The target is a carboxymuconolactone decarboxylase-like domain-containing protein from Actinomycetes.

Target sequence: MTEDSFAHLRERGMRRMLEVTCADETTPAPPIEPRSVEDHAVTVVFGDLWCGEALSDRDRRLITLGVLGALGAERELPWHIKGALESGDLTPEQLREVTLQIAHYAGVPRGASMSAIIRETTGATSPDEKGGQR

Starting minibinder: MSLEERVRELYRRFLRSVSEEKARSIVEPPELERRQGRLTVWVRVRDEEAAEVAQEAKEYLKEQAKVIVIPRREQ

Structure prediction before any mutation:
């Protein structure tokens, strides 16, 4: 523990990650191996980068979605798509515009892939209207 | 009244509106954090039943704050 200079960033990063992705954690997660890629995603990406004040959360989402969409990062995109919509930072219409931006700066197949991921993440279910649960 | 004070009042009102059993399943006062004009309410829950109660809190507070559920550390 005392050699773990990232310990406080880990706690902050876990909470920040839940905020950014609009996720819950109802049971404690297993410990992450220190200095792993996963640990840096928590401590550095979320615990430091996403805690910065120079850009708004919305601006960071646009950059992040642009980079991940252009890379075809299919594992990470659903979490950031969900977070963008559920936080209210981006509307579905704005997210569609993001796919168009990607299609014409990184290639139509990348934009089409992101559009499909958005559909898979959100389009099979309507956002719950709360008479119903969800 | 500040947004934080209003949200704390709404949260207490929510807890009074649910059964005593449900209210006890959420074991700690919520932590409130503000970032860039938005308020997040961190609700610690002990189990899956408590998570259902926390979902009700999300709906109750949704116009004023984002509610995020996390597991309790102890108790």
């Amino acid at each position: 523990m005392t050699e773990d200079s990232f310990a406080h960033l880990r706690e902050r990063g876990m909470r920040r990650m839940l905020e950014v992705t609009c996720a819950d954690e109802t049971t404690p997660a297993p410990p992450i191996e220190p200095r792993s890629v996963e640990d840096h995603a928590v401590t550095v990406v979320f615990g430091d980068l996403w805690c910065g004040e120079a850009l708004s959360d919305r601006d960071r989402r646009l950059i992040t979605l642009g980079v991940l969409g252009a890379l075809g990062a299919e594992r990470e995109l659903p979490w950031h798509i969900k977070g963008a919509l559920e936080s209210g930072d981006l509307t579905p219409e704005q997210l569609r515009e993001v796919t168009l931006q990607i299609a014409h700066y990184a290639g139509v197949p990348r934009g089409a892939s992101m559009s499909a991921i958005i559909r898979e993440t959100t389009g099979a279910t309507s956002p719950d209207e709360k008479g119903g649960q969800r | 009244m500040s947004l934080e004070e209003r949200v704390r009042e709404l949260y207490r009102r929510f807890l009074r509106s649910v059964s005593e059993e449900k209210a006890r399943s959420i074991v700690e006062p919520p932590e409130l954090e503000r970032r860039q004009g938005r308020l997040t309410v961190w609700v610690r829950v002990r189990d899956e039943e408590a998570a259902e109660v926390a979902q009700e809190a999300k709906e109750y507070l949704k116009e004023q704050a984002k509610v995020i559920v996390i597991p309790r550390r102890e108790q």

All structures and binding outcomes here are inferred by computation, not measured.

Problem: The first variant carries binder mutations R35->Y, R38->I and P71->A. R35 forms salt bridges with target E53 and D57, R38 pairs with target D89, and P71 rests against target E25, T27 and P28. How does it compare with the start?

Solution: It is far inferior by the score, with no reliable binding position predicted. Lost charge pairing may be responsible, but no mutation is tested alone.

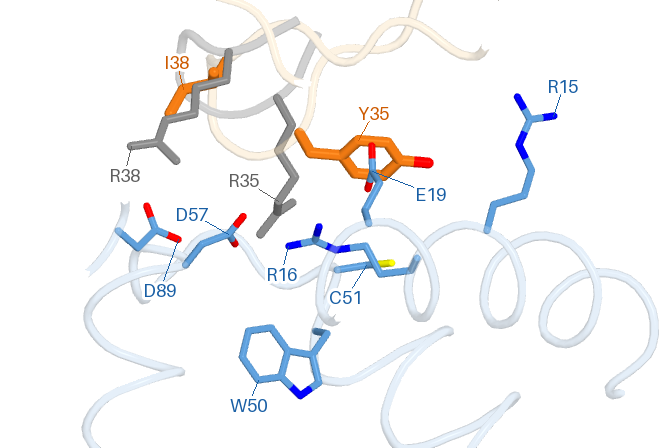
R35->Y and R38->I near target C51, D57 and D89, with old side chains gray, new ones orange and target residues blue. The close-ups each come from a single predicted structure, whose polar contacts are dashed; the text counts only contacts that most of the models share.

Problem: Binder loop residue Q36 hydrogen-bonds to the backbone of target L55 and D57, while P71 lies against the target's E25 loop. What do Q36->N and P71->G do?

Solution: The score ranks this variant far inferior to the start. N36 only grazes the target, and G71 makes a backbone hydrogen bond with target E25. Binder R35 trades its bonds to target W50, G52 and E53 for a salt bridge with target E19. Asparagine may be too short to anchor the loop.

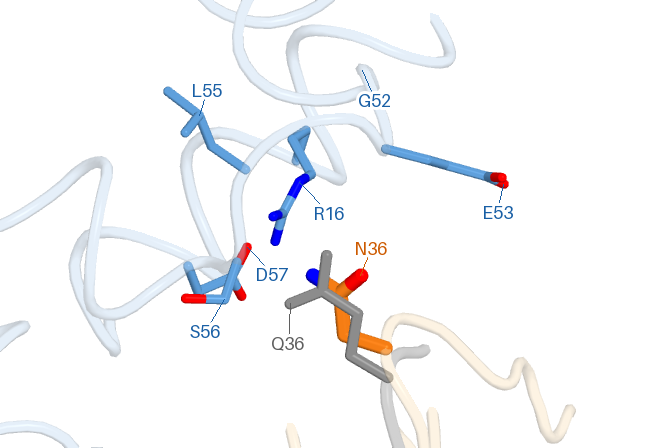
Q36->N beside target L55, S56 and D57.

Problem: Binder R35 pairs with target E53 and D57, and T40, on strand 2, hydrogen-bonds to target E19. What follows from R35->E and T40->L?

Solution: The result is far inferior by the score, and its placement is uncertain. Glutamate probably repels the acidic patch, and leucine's side chain cannot hydrogen-bond.

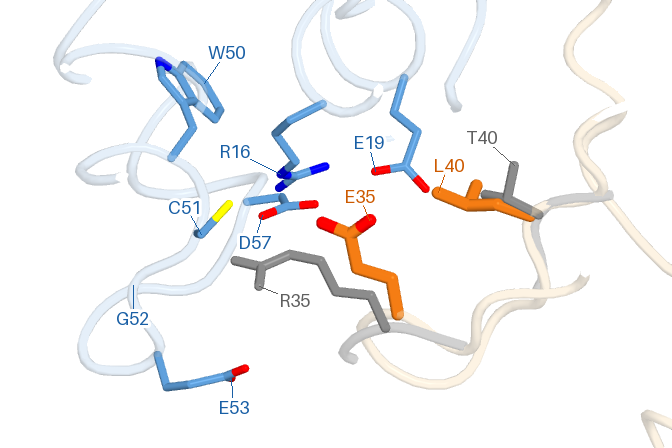
R35->E and T40->L near target E19, E53 and D57.

Problem: Binder R35 also hydrogen-bonds to the backbone of target W50, C51 and G52, while K58, on helix 3, pairs with target D24. How do R35->K and K58->D fare?

Solution: By the score, they are far inferior to the start. No dependable complex emerges. Lysine keeps the charge but may not reproduce arginine's hydrogen bonds, and aspartate likely repels target D24.

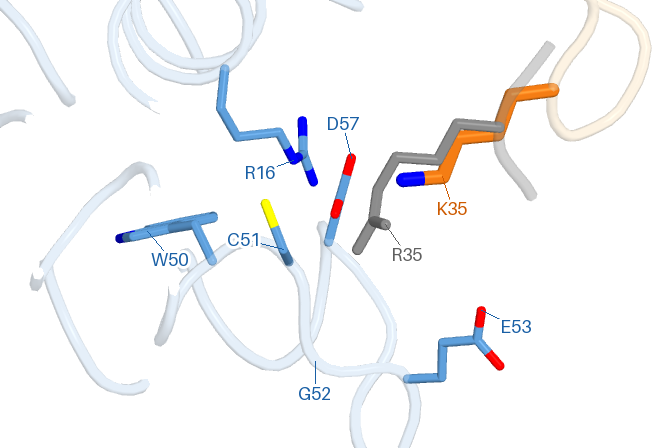
R35->K near target W50, C51, G52 and E53.

Problem: Binder Q36 bonds to the target backbone, R38 pairs with target D89, and W42 covers target R15, L18 and E19. What about Q36->H, R38->I and W42->Q?

Solution: This combination is far inferior by the score and cannot be placed reliably. Losing both an aromatic surface and a salt bridge is a plausible cause.

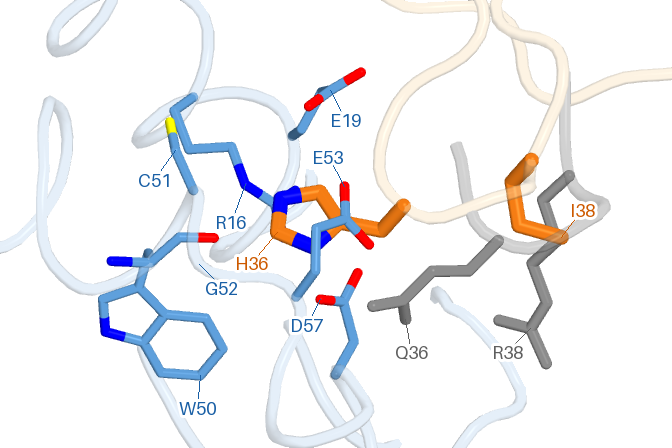
Q36->H and R38->I with target E19, E53 and D57.

Problem: Binder R44 sits near the like-charged target R15, and V69 bonds through its backbone to target D24 and E25. Where do R44->Y and V69->H rank?

Solution: They rank far inferior by the score, with no trustworthy new contacts. Any relief of repulsion may be outweighed by the difficulty of fitting the rings.

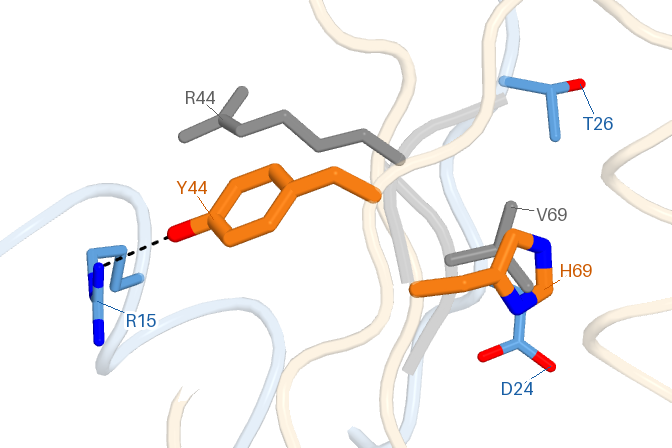
V69->H and R44->Y near target R15, D24 and T26.

Problem: On binder helix 3, E48 brushes target T26 and K58 pairs with target D24. What happens with E48->L and K58->L?

Solution: The variant is far inferior by the score, its docking unresolved. Leucine presumably cannot replace lysine as a partner for target D24.

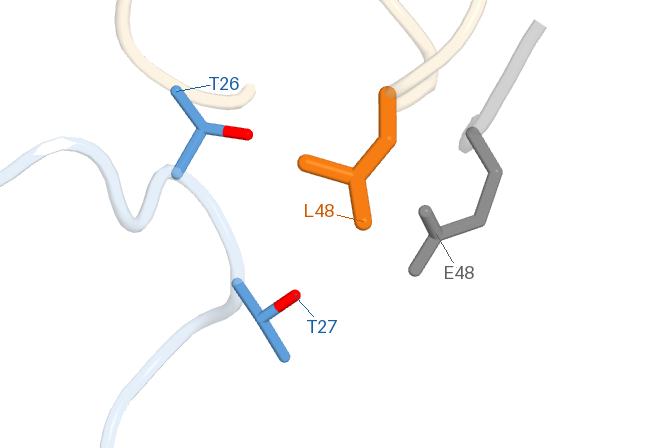
E48->L beside target T26 and T27.

Problem: Binder R35 engages the target's acidic patch, whereas V67 and R73 only skim target D24 and E11, respectively. What is the effect of R35->Y, V67->N and R73->Q?

Solution: The outcome is far inferior by the score, without a credible binding arrangement. R35 has the most contacts to lose, making its replacement the likeliest cause.

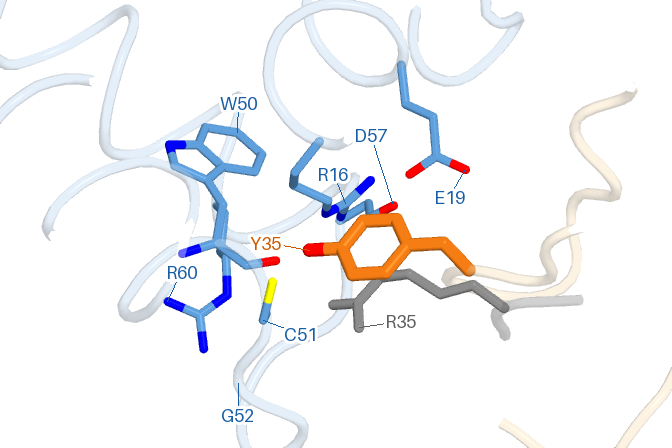
R35->Y near target R16, C51 and D57.

Problem: Binder W42 lies across target R15, L18 and E19, and V67 scarcely reaches target D24. How do W42->D and V67->R compare?

Solution: They are far inferior to the start by the score, and the binder's position is unclear. A small acid probably suits neither the hydrophobic target L18 nor its acidic neighbor E19.

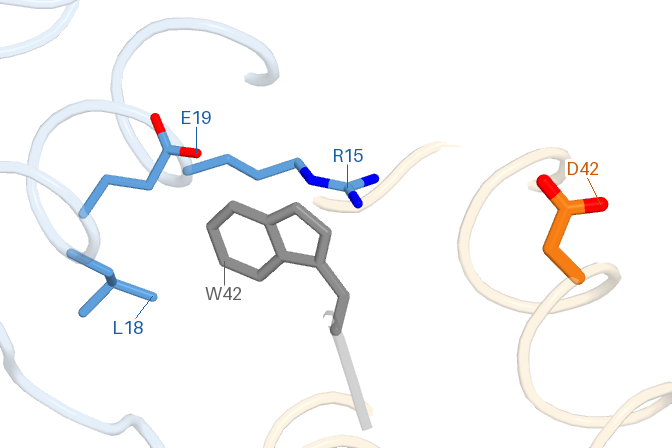
W42->D facing target R15, L18 and E19.

Problem: Binder E33 is near the like-charged target E19, A51 touches target T26, and I68 meets target L18 and E19. What comes of E33->K, A51->R and I68->V?

Solution: The variant is inferior by the score, so the start remains the best design so far. K33 has no lasting contact, R51 pairs with target E25, and V68 keeps isoleucine's partners. Losses elsewhere may outweigh the new salt bridge: binder W42 leaves target L18, and binder V69 releases target D24.

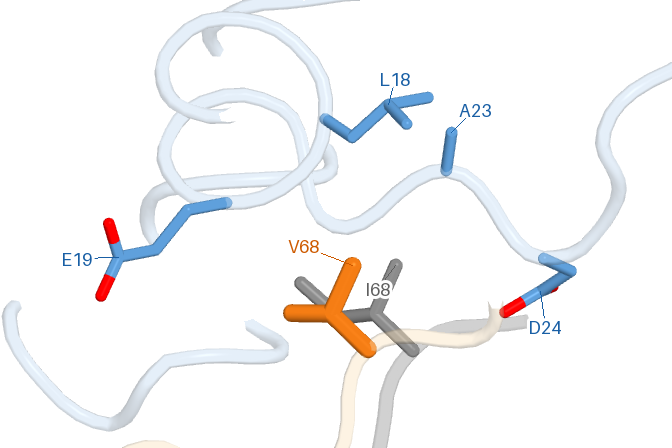
I68->V beside target L18 and E19.

Problem: Binder W42 spans target R15, L18 and E19, while P71, on strand 3, meets target E25, T27 and P28. What do W42->Y and P71->V bring?

Solution: This variant is superior by the score and becomes the best design so far. The binder shifts, bringing its I70 onto target L18 and its I68 onto target S87. Y42 touches only target R15. V71 contacts target D24 and T26 and bonds through its backbone to target D24 and E25. Valine may help by combining a backbone NH, which proline lacks, with a stronger strand preference than alanine or glycine, though its effect is not isolated.

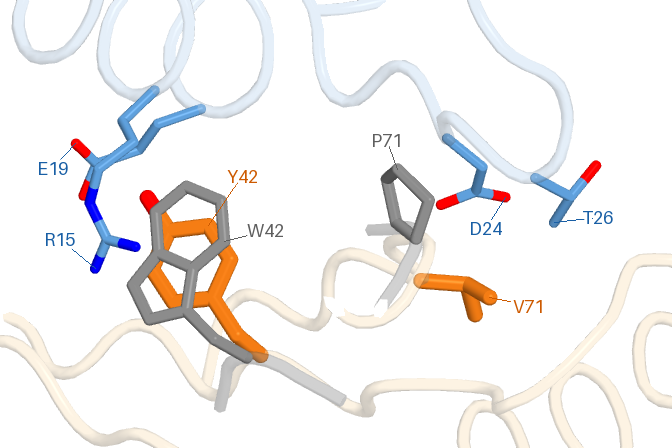
P71->V and W42->Y with target R15, E19, D24 and T26.

Problem: In this new design, binder E31 pairs with target R15, Q36 hydrogen-bonds to target E53, L55 and D57, and Y42 leans on target R15. How do E31->D, Q36->R and Y42->W fare?

Solution: The score rates the variant superior, and all three mutations carry forward. D31 keeps the salt bridge, R36 gains a salt bridge and a backbone contact with target E53, and W42 regains target L18 and E19. Both the added charge pair and the broader ring could contribute.

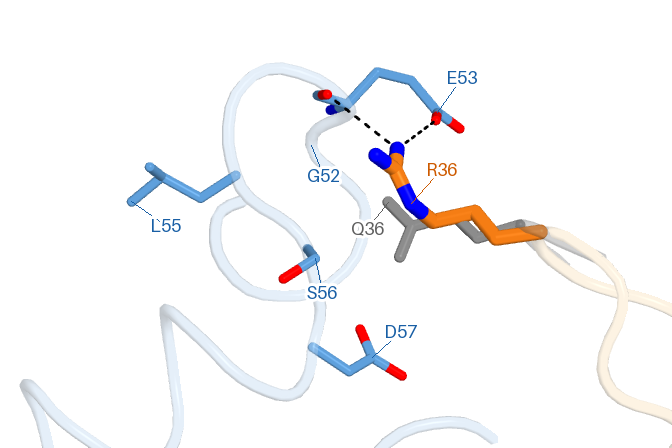
Q36->R near target E53, L55 and D57.

Problem: Binder K58 pairs with target D24, and I70 nestles against target L18, E19 and C22. What results from K58->Y and I70->M?

Solution: By the score, this is far inferior to the best design so far. No convincing complex is predicted. Losing lysine's charge may matter, as may exchanging branched isoleucine for flexible methionine.

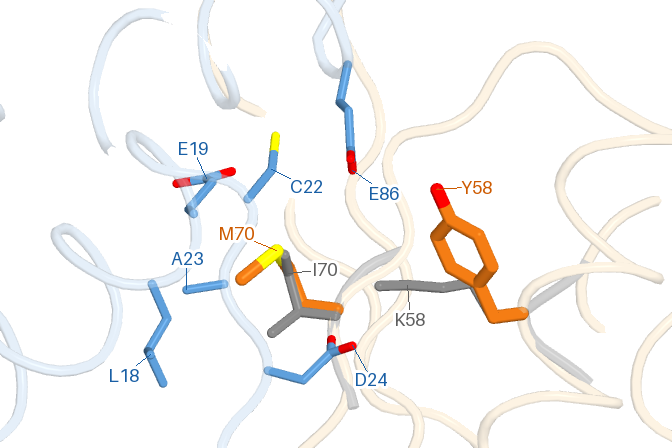
I70->M and K58->Y near target L18, C22 and D24.

Problem: Binder E33 now pairs with target R15, R38 pairs with target D89, and Q55 hydrogen-bonds to target D24. What about E33->P, R38->L and Q55->G?

Solution: Together they are far inferior by the score. P33 and L38 make only glancing contact, G55 makes none consistently, and binder T40 loses target E19. The missing polar bonds probably matter, and proline and glycine may also destabilize the strand and helix.

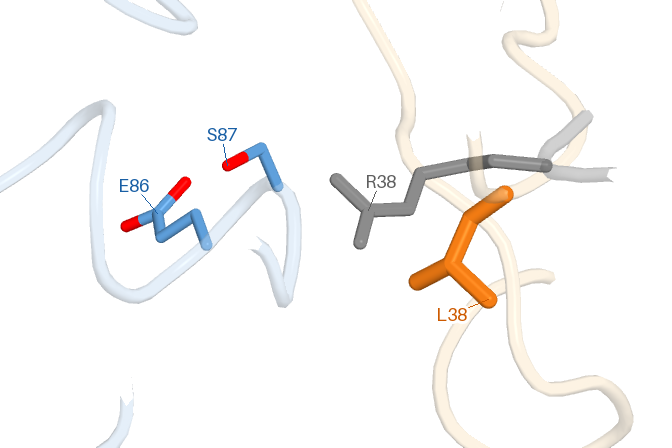
R38->L beside target E86 and S87.

Problem: Binder A51 touches target T26, Q55 bonds to target D24, and I70 contacts target L18, E19 and C22. Where do A51->R, Q55->K and I70->L rank?

Solution: The score places them far inferior. R51 hardly reaches target T26 and T27, K55 finds no stable partner, and L70 loses target L18. A looser fit seems to outweigh new contacts from binder R36 and R73 to target L55 and P28.

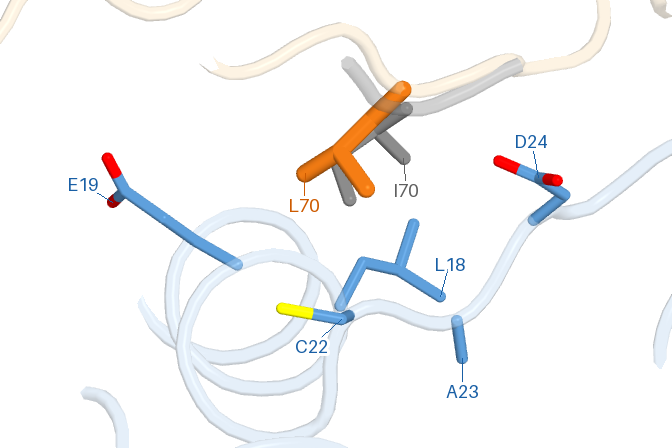
I70->L near target L18, E19 and C22.

Problem: Binder K58 pairs with target D24, and V71 runs along target D24, E25 and T26. What do K58->P and V71->R do?

Solution: The variant is far inferior by the score, with no reliable placement. Proline removes a charge and likely distorts helix 3, while arginine may crowd the target loop.

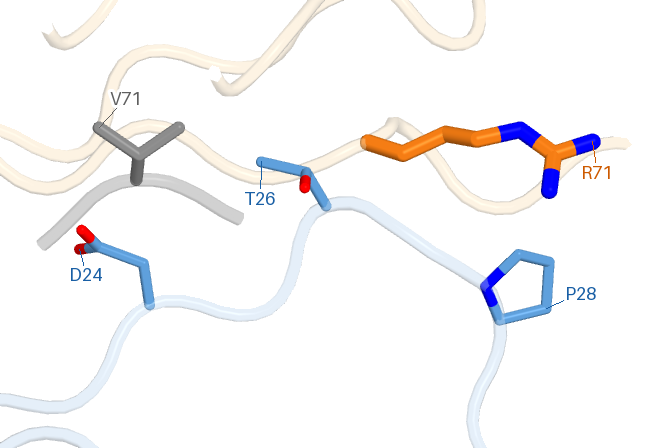
V71->R near target D24, T26 and P28.

The overall best design carries E31->D, Q36->R and P71->V, with W42 restored. It is far superior to the start by the score, and its interface is predicted with confidence.

Final sequence: MSLEERVRELYRRFLRSVSEEKARSIVEPPDLERRRGRLTVWVRVRDEEAAEVAQEAKEYLKEQAKVIVIVRREQ

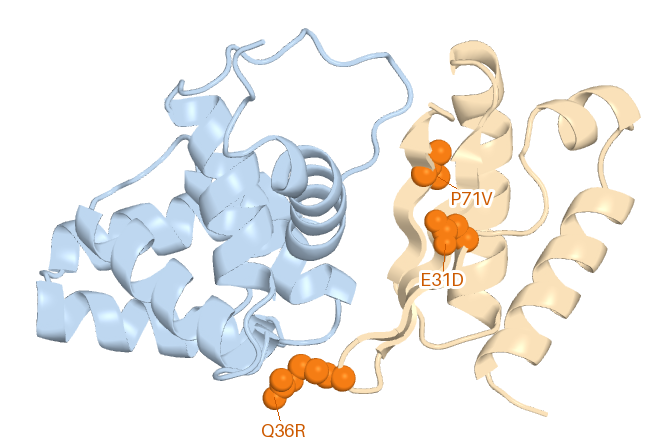
The final complex, with the target pale blue, the binder pale orange and side chains that differ from the start as orange spheres.

The predictions favor positive binder side chains facing the target's acidic groups: R35 at target E53 and D57, R36 at target E53, R38 at target D89, K58 at target D24, and R72 at target E11 and E25. Acidic binder residues at 31 and 33 complement target R15, while polar T40 and Q55 hydrogen-bond to target E19 and D24, respectively.

They also favor an aromatic ring at binder position 42 and isoleucine at 70 over the target helix around L18. Along the target's D24 to T26 loop, they favor a small residue at binder position 51 and valine, with its backbone free to bond, at 71.

Because mutations always come in groups here, individual preferences remain inferences. The most consistent predicted warnings are against replacing binder R35 or K58, making position 38 hydrophobic, or removing the ring at 42.